The surface covered by this binder lay on a lipocalin-like domain-containing protein from an unclassified Polaribacter. It combined strands bearing aromatic and aliphatic side chains with loops of mixed polar, charged and hydrophobic character.

Target sequence: MFFLFFISFNLNSQNINENLIGVWSFKSNLSKNHFILSKEDSLTIKNIGYQFLENKKLIVRHFVNTRICMMSDLRFKNYKKGSWKIENDILSITWLKNKNNIKEKWIIYNCSREELEIKIIDYQIKN

Starting design, a helical minibinder of 74 residues: MSEDEKPVTEEEEKEVVKIVQEVGEDLGPFLPTFVNFMNMYYSNDGKLTKKQAKDFAKAVKEAKAEKAAEEAQQ

A model of the two together, with the target as the first chain:
């Protein structure tokens, strides 16, 4: 029983590192801070997105606050100064939005090639 | 058609946009509200009803109250 459990976690950990690479956007909110993300072809969506790169770098697409009058005018920008690492099932994220250094921690419940299930357990903004 | 199912007016859309811009400055505590709203907005082909606008404004107000309560306890 315990050997099968450990073997399963080890395989999932290798698959998580491989499957995580690419572009993800929020698909649904299951409960507070608990989300499903889906794979995207590119980080050009009109929504928040995360691109995890093989070299542990991260690009975050995030809302840009500009004066607008219509929802169709919402703007998103790619912030290219980020990094990520996984220790066990905890994904640690650091990225820079202008002057703000943002740090996040996610529990990864599942990461297939097309679906990422997480819970955000820490979110810190420092000027 | 009920009033709630009618599309937002131009003024009502401007108010929604103001709220989106306000929460967009710091999405941490507002991320669930933003995600739910944007997904609904896109699933409706970029159309907003008065009910959807009201529900969004209410969710933001509730998230602000929760954030303020948490900060008061720190």
């Amino acid at each position: 029983m315990f050997f099968l459990f450990f073997i399963s976690f080890n395989l999932n950990s290798q698959n998580i590192n491989e499957n995580l690479i690419g572009v993800w956007s929020f698909k649904s909110n299951l409960s507070k801070n608990h989300f499903i993300l889906s794979k995207e072809d590119s980080l050009t969506i009109k929504n928040i997105g995360y691109q995890f790169l093989e070299n542990k770098k991260l690009i975050v697409r995030h809302f840009v606050n500009t004066r607008i009058c219509m929802m169709s005018d919402l703007r998103f920008k790619n912030y290219k100064k980020g990094s990520w690492k996984i220790e066990n099932d905890i994904l640690s994220i650091t990225w820079l939005k202008n002057k703000n250094n943002i740090k996040e921690k996610w529990i990864i419940y599942n990461c297939s090639r097309e679906e990422l299930e997480i819970k955000i357990i820490d979110y810190q903004i420092k000027n | 058609m009920s009033e709630d199912e009618k599309p937002v007016t131009e003024e009502e859309e401007k108010e929604v946009v103001k709220i989106v811009q306000e929460v967009g400055e710091d999405l941490g505590p507002f991320l669930p509200t933003f995600v739910n709203f944007m997904n609904m907005y896109y699933s409706n082909d970029g159309k907003l009803t008065k009910k959807q606008a009201k529900d969004f404004a209410k969710a933001v107000k509730e998230a602000k109250a929760e954030k303020a309560a948490e900060e008061a306890q720190q």

All structures and binding effects described here were computed, and none was measured. Each mutant was made from the best design so far, called the reference, and compared with it. Residues belong to the binder unless assigned to the target.

L31V shortened a helix 2 leucine that rested against target F26 and F35. Relative to the reference, the mutant was predicted to bind worse. Valine kept target F35 and met Y123 but lost F26, suggesting that leucine's reach mattered.

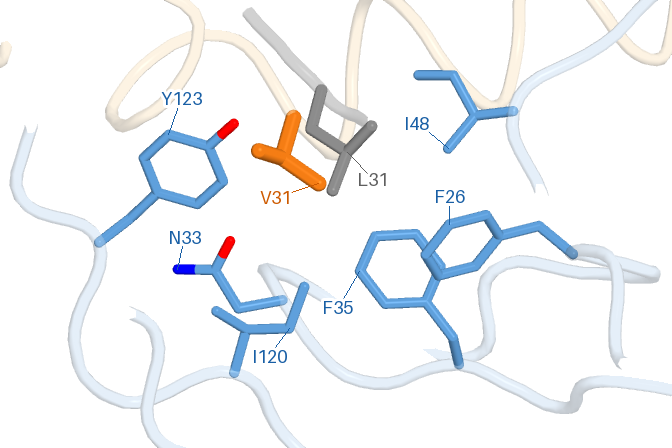
L31V near target F26, F35 and Y123, with the old side chain gray, the new one orange and target residues blue. Dashes in these pictures mark polar contacts in a single prediction; the text goes by what most predictions agree on, which may be fewer bonds.

E13N/Q21N/E25K/E70D altered three helix 1 residues, hydrogen bonded respectively to target M71, T66 and N65, and a helix 3 glutamate paired with target K32. The mutant's computed affinity was lower than the reference's. N21 found the target I68 backbone, but N13 and D70 had no lasting partners, and K25 sat near target R67, where repulsion may have contributed.

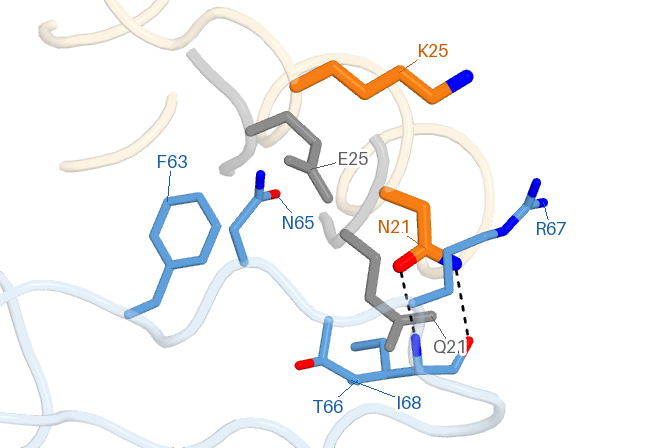
Q21N and E25K beside target N65, T66, R67 and I68.

L31A cut further into the leucine lying against target F26 and F35. Modelled binding came out weaker than for the reference. Alanine held no stable contact, again implying that this aromatic patch needed a longer hydrophobic side chain.

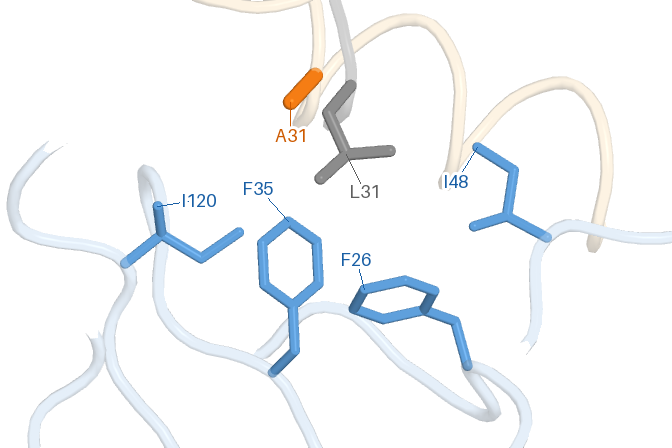
L31A near target F26 and F35.

G28M added a side chain in the loop between helices 1 and 2, where glycine had only grazed target Y123. The mutant was predicted to bind better and became the reference. Methionine lay against target I120 and Y123, probably burying hydrophobic surface that glycine had left open.

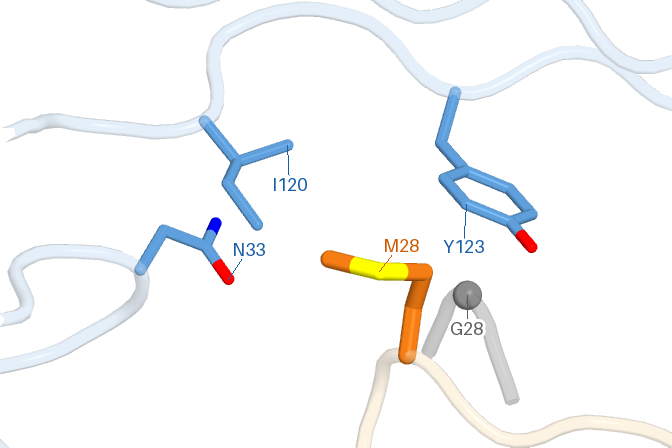
G28M beside target I120 and Y123.

K14A/V17Y/L27F/E70Y replaced a helix 1 lysine brushing target C69, a valine against target I68 through M71, a loop leucine on target I48, and a partner of target K32. Predicted affinity was far lower than the reference's. Y17 added hydrogen bonds, but E13 lost its bond to the target M71 backbone and Y70 could not keep the salt bridge. No single substitution could be blamed.

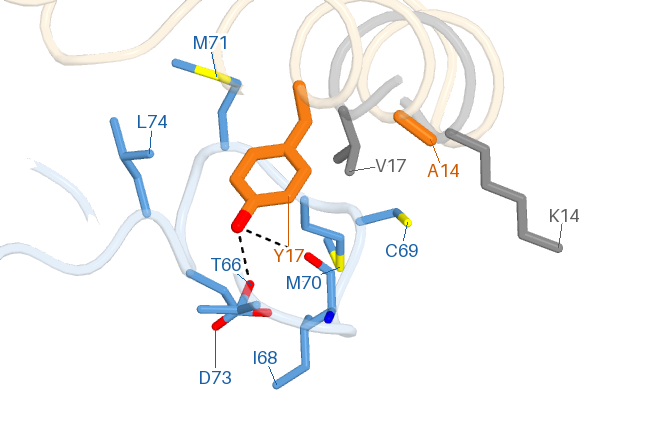
V17Y and K14A beside target I68, C69, M70 and M71.

E13S/L27M/V35A/M38L changed E13, on target M70 and M71, and L27, on target I48. In helix 2, V35 had touched target F26 and N47, and M38 target N47, L74 and F76. Computed binding came out far weaker, and the binder could not be placed reliably. Trimming several contacts at once may have been responsible.

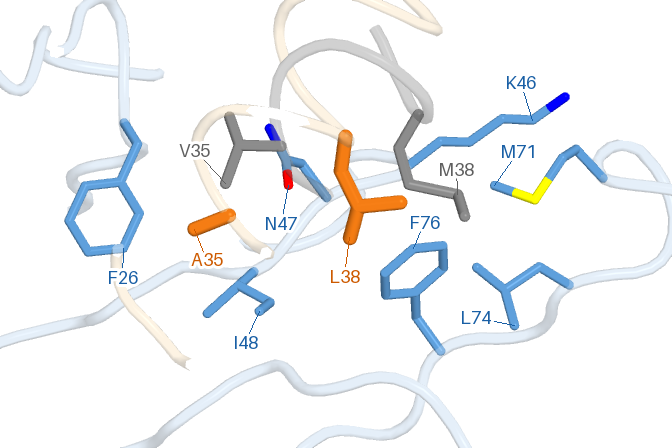
M38L and V35A among target F26, N47, L74 and F76.

Q21E/L27E/P32L/Y42T replaced a glutamine bonded to the target T66 backbone, the leucine on target I48, and two helix 2 residues: proline on target N29 and F35, and tyrosine on target K46. Relative to the reference, the mutant was expected to bind far worse. The binder shifted, E27, L32 and T42 made only glancing contacts, and L31 left target F26 and F35, plausibly a costly loss.

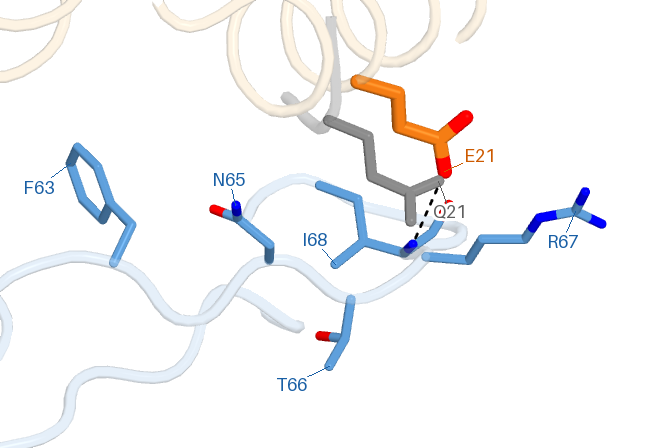
Q21E near target T66, R67 and I68.

V17A/G24K/L27P/P32A changed the valine on target I68 through M71, a helix 1 glycine skimming target F63 and N65, the leucine on target I48, and the proline on target N29 and F35. Modelled affinity was higher, and all four substitutions entered the reference. K24 and P27 lay against target F63, and K24 also hydrogen bonded to the backbone of target V64 and T66. A17 retained target M70 and M71, while A32 kept proline's partners. The lysine's bonds offered one explanation, although its share was not isolated.

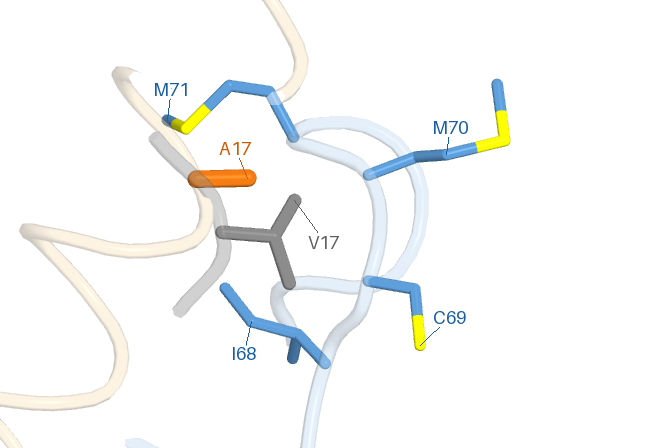
V17A beside target I68, C69, M70 and M71.

M28G removed the loop side chain covering target I120 and Y123. Predicted binding came out weaker than for the reference. Glycine made no persistent contact, supporting the inference that methionine's packing helped in this background too.

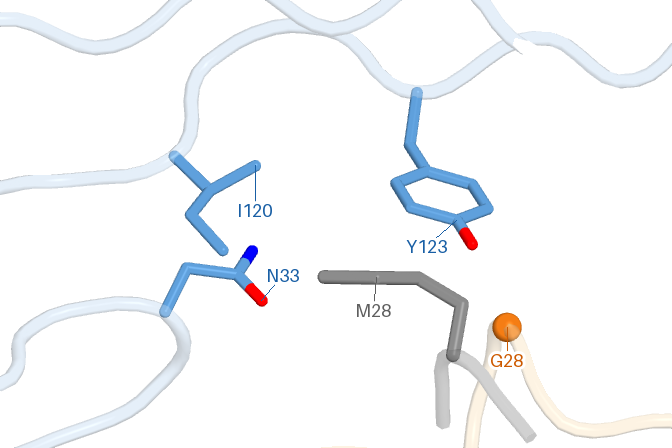
M28G near target I120 and Y123.

V20F enlarged a helix 1 valine nestled among target I68, M71 and L74. The mutant was predicted to bind worse. Phenylalanine kept those partners and reached target F63, but P27 lost that ring and E25 lost its salt bridge to target R67. The extra bulk perhaps displaced its neighbours.

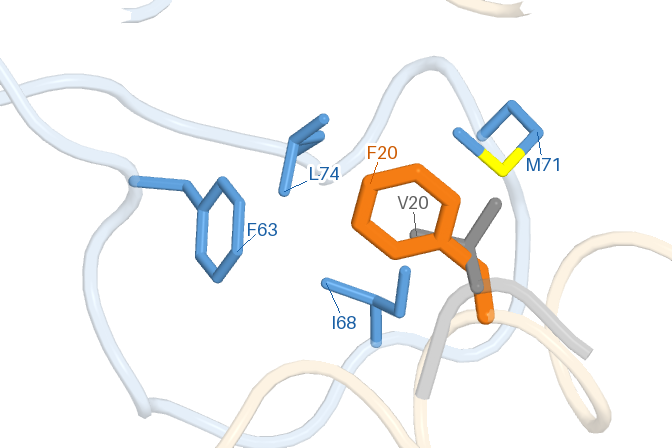
V20F among target F63, I68, M71 and L74.

V20E/Y41F/Y42I/E70D changed the same valine, two helix 2 tyrosines touching target M71 and K46 respectively, and a glutamate paired with target K32. Computed affinity was far below the reference's. The binder moved, E20 turned to target R67, and V16 and A17 left target M71, although D70 preserved the salt bridge. A charge in a hydrophobic site was one possible cause.

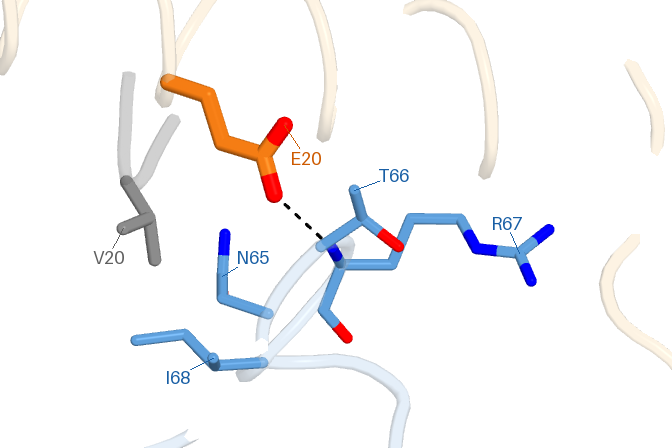
V20E near target T66, R67 and I68, with the old binder laid onto the new pose.

E66Y replaced the other helix 3 glutamate paired with target K32. Modelled binding came out far weaker, with no dependable arrangement of the complex. Tyrosine lacked the complementary charge, but this hardly explained so large an effect, since the favorable G28M mutant had also lost that bridge.

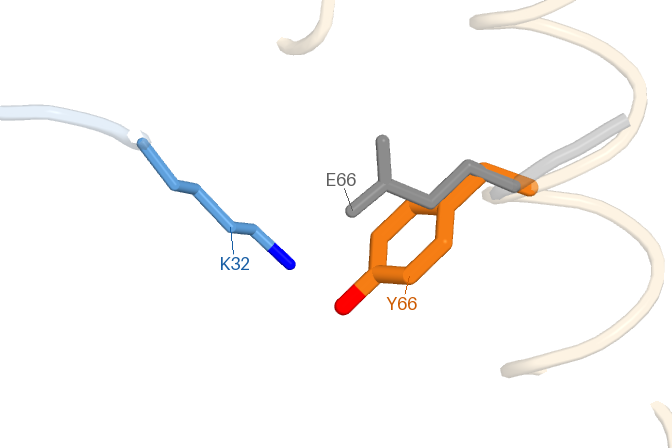
E66Y beside target K32, overlaid on the earlier design's pose.

M38E put a carboxylate where methionine had touched target N47, L74 and F76. Relative to the reference, the mutant was expected to bind far worse. No convincing placement emerged, probably because burying a charge beside leucine and phenylalanine is costly.

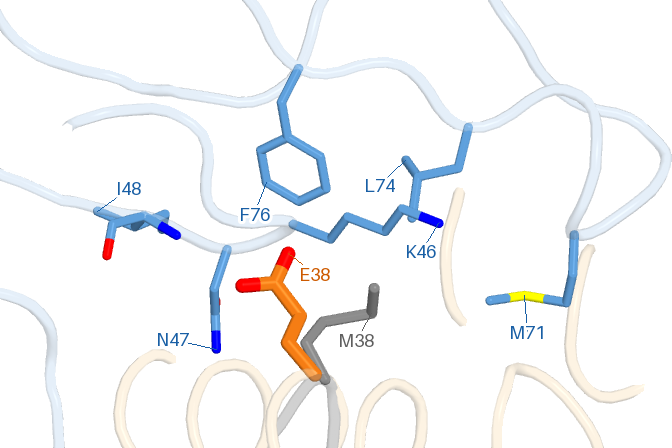
M38E near target N47, L74 and F76, overlaid on the earlier design's pose.

K24E reversed the charge of the lysine that lay on target F63 and bonded to the backbone of target V64 and T66. Predicted affinity was far lower. Glutamate still touched the ring but lost the hydrogen bonds, presumably because it could not donate to backbone carbonyls as lysine could.

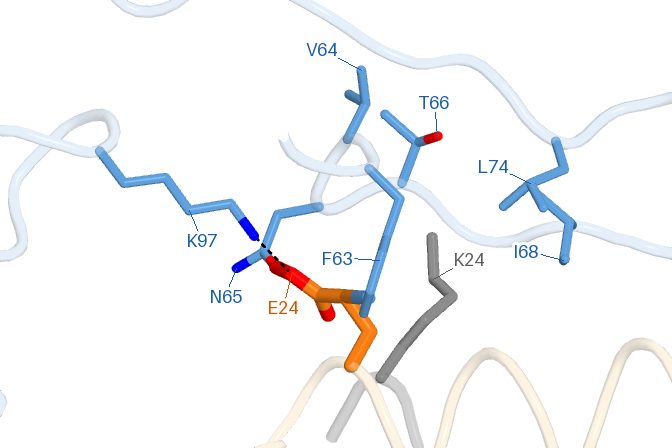
K24E beside target F63, V64 and T66.

A32H enlarged the alanine facing target N29 and F35. Computed binding came out weaker than for the reference. Histidine kept both partners, but V35 lost its packing against target N47 and I48, so the ring may have disturbed the seating of helix 2.

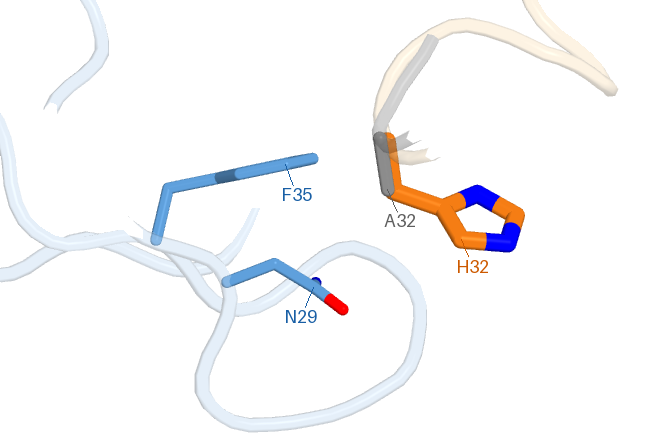
A32H beside target N29 and F35.

M38L, now alone, exchanged the methionine against target N47, L74 and F76 for a branched side chain. The mutant was predicted to bind better and became the reference. Leucine retained only target N47 and F76, so the contacts did not explain the gain, though a less flexible side chain may have been cheaper to immobilize. Its earlier appearance in a poor combination had been no guide to its effect here.

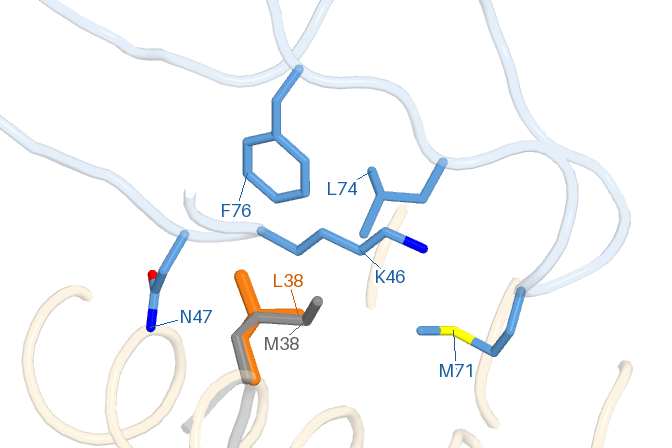
M38L among target N47, L74 and F76.

A32L placed a larger hydrophobic residue where alanine met target N29 and F35. Modelled affinity was lower than the reference's. Leucine traded target F35 for S28, while N36 and N39 lost hydrogen bonds to target N29 and F26 respectively. As with histidine, space seemed limited.

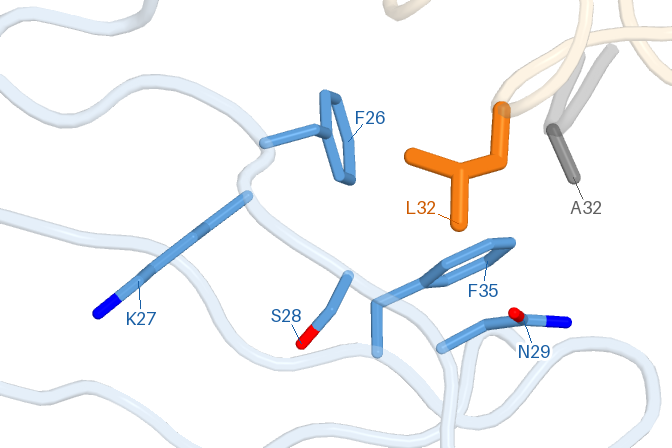
A32L near target S28, N29 and F35.

Y42K replaced the tyrosine lying along target K46. Predicted binding came out weaker. The new lysine found no steady partner, likely because it offered no flat packing surface and faced a like charge.

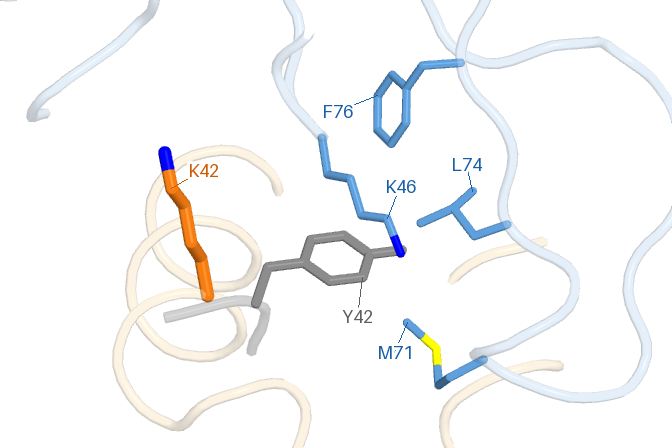
Y42K beside target K46.

N36Y replaced a helix 2 asparagine hydrogen bonded to target N29. Relative to the reference, the mutant was expected to bind far worse. Its position on the target was unresolved, but tyrosine may have both broken the bond and crowded the site.

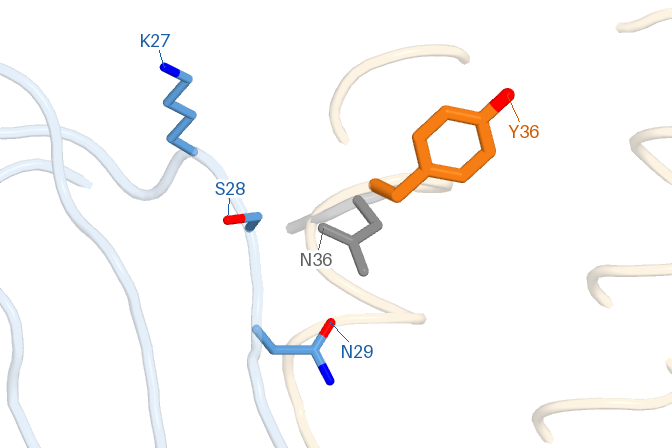
N36Y near target K27, S28 and N29, overlaid on the earlier design's pose.

The best design overall carried V17A/G24K/L27P/G28M/P32A/M38L. It was predicted to bind far better than the starting design, through a confidently modelled interface.

Final sequence: MSEDEKPVTEEEEKEVAKIVQEVKEDPMPFLATFVNFLNMYYSNDGKLTKKQAKDFAKAVKEAKAEKAAEEAQQ

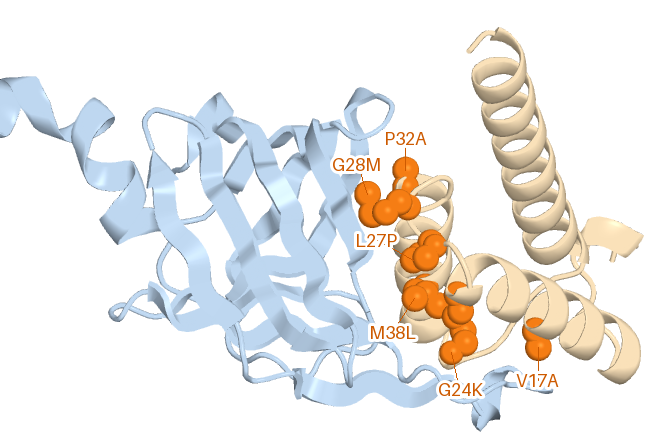
The final complex, with the target pale blue, the binder pale orange and side chains that differ from the start as orange spheres.

Taken together, the predictions favored hydrophobic side chains of fitting size: methionine at binder position 28 over target I120 and Y123, leucine at 31 against target F35, leucine at 38 against target F76, and a compact valine at 20 beside target I68 and M71. Around these, they favored lysine at 24 for the backbone of target V64 and T66, asparagine at 36 for target N29, tyrosine at 42 along target K46, and glutamate at 66 near target K32. A17 and P27 were supported only as part of a group. The changes to avoid were shortening 28 or 31, adding bulk at 20, 32 or 36, and placing negative charge at 24 or 38 or positive charge at 42.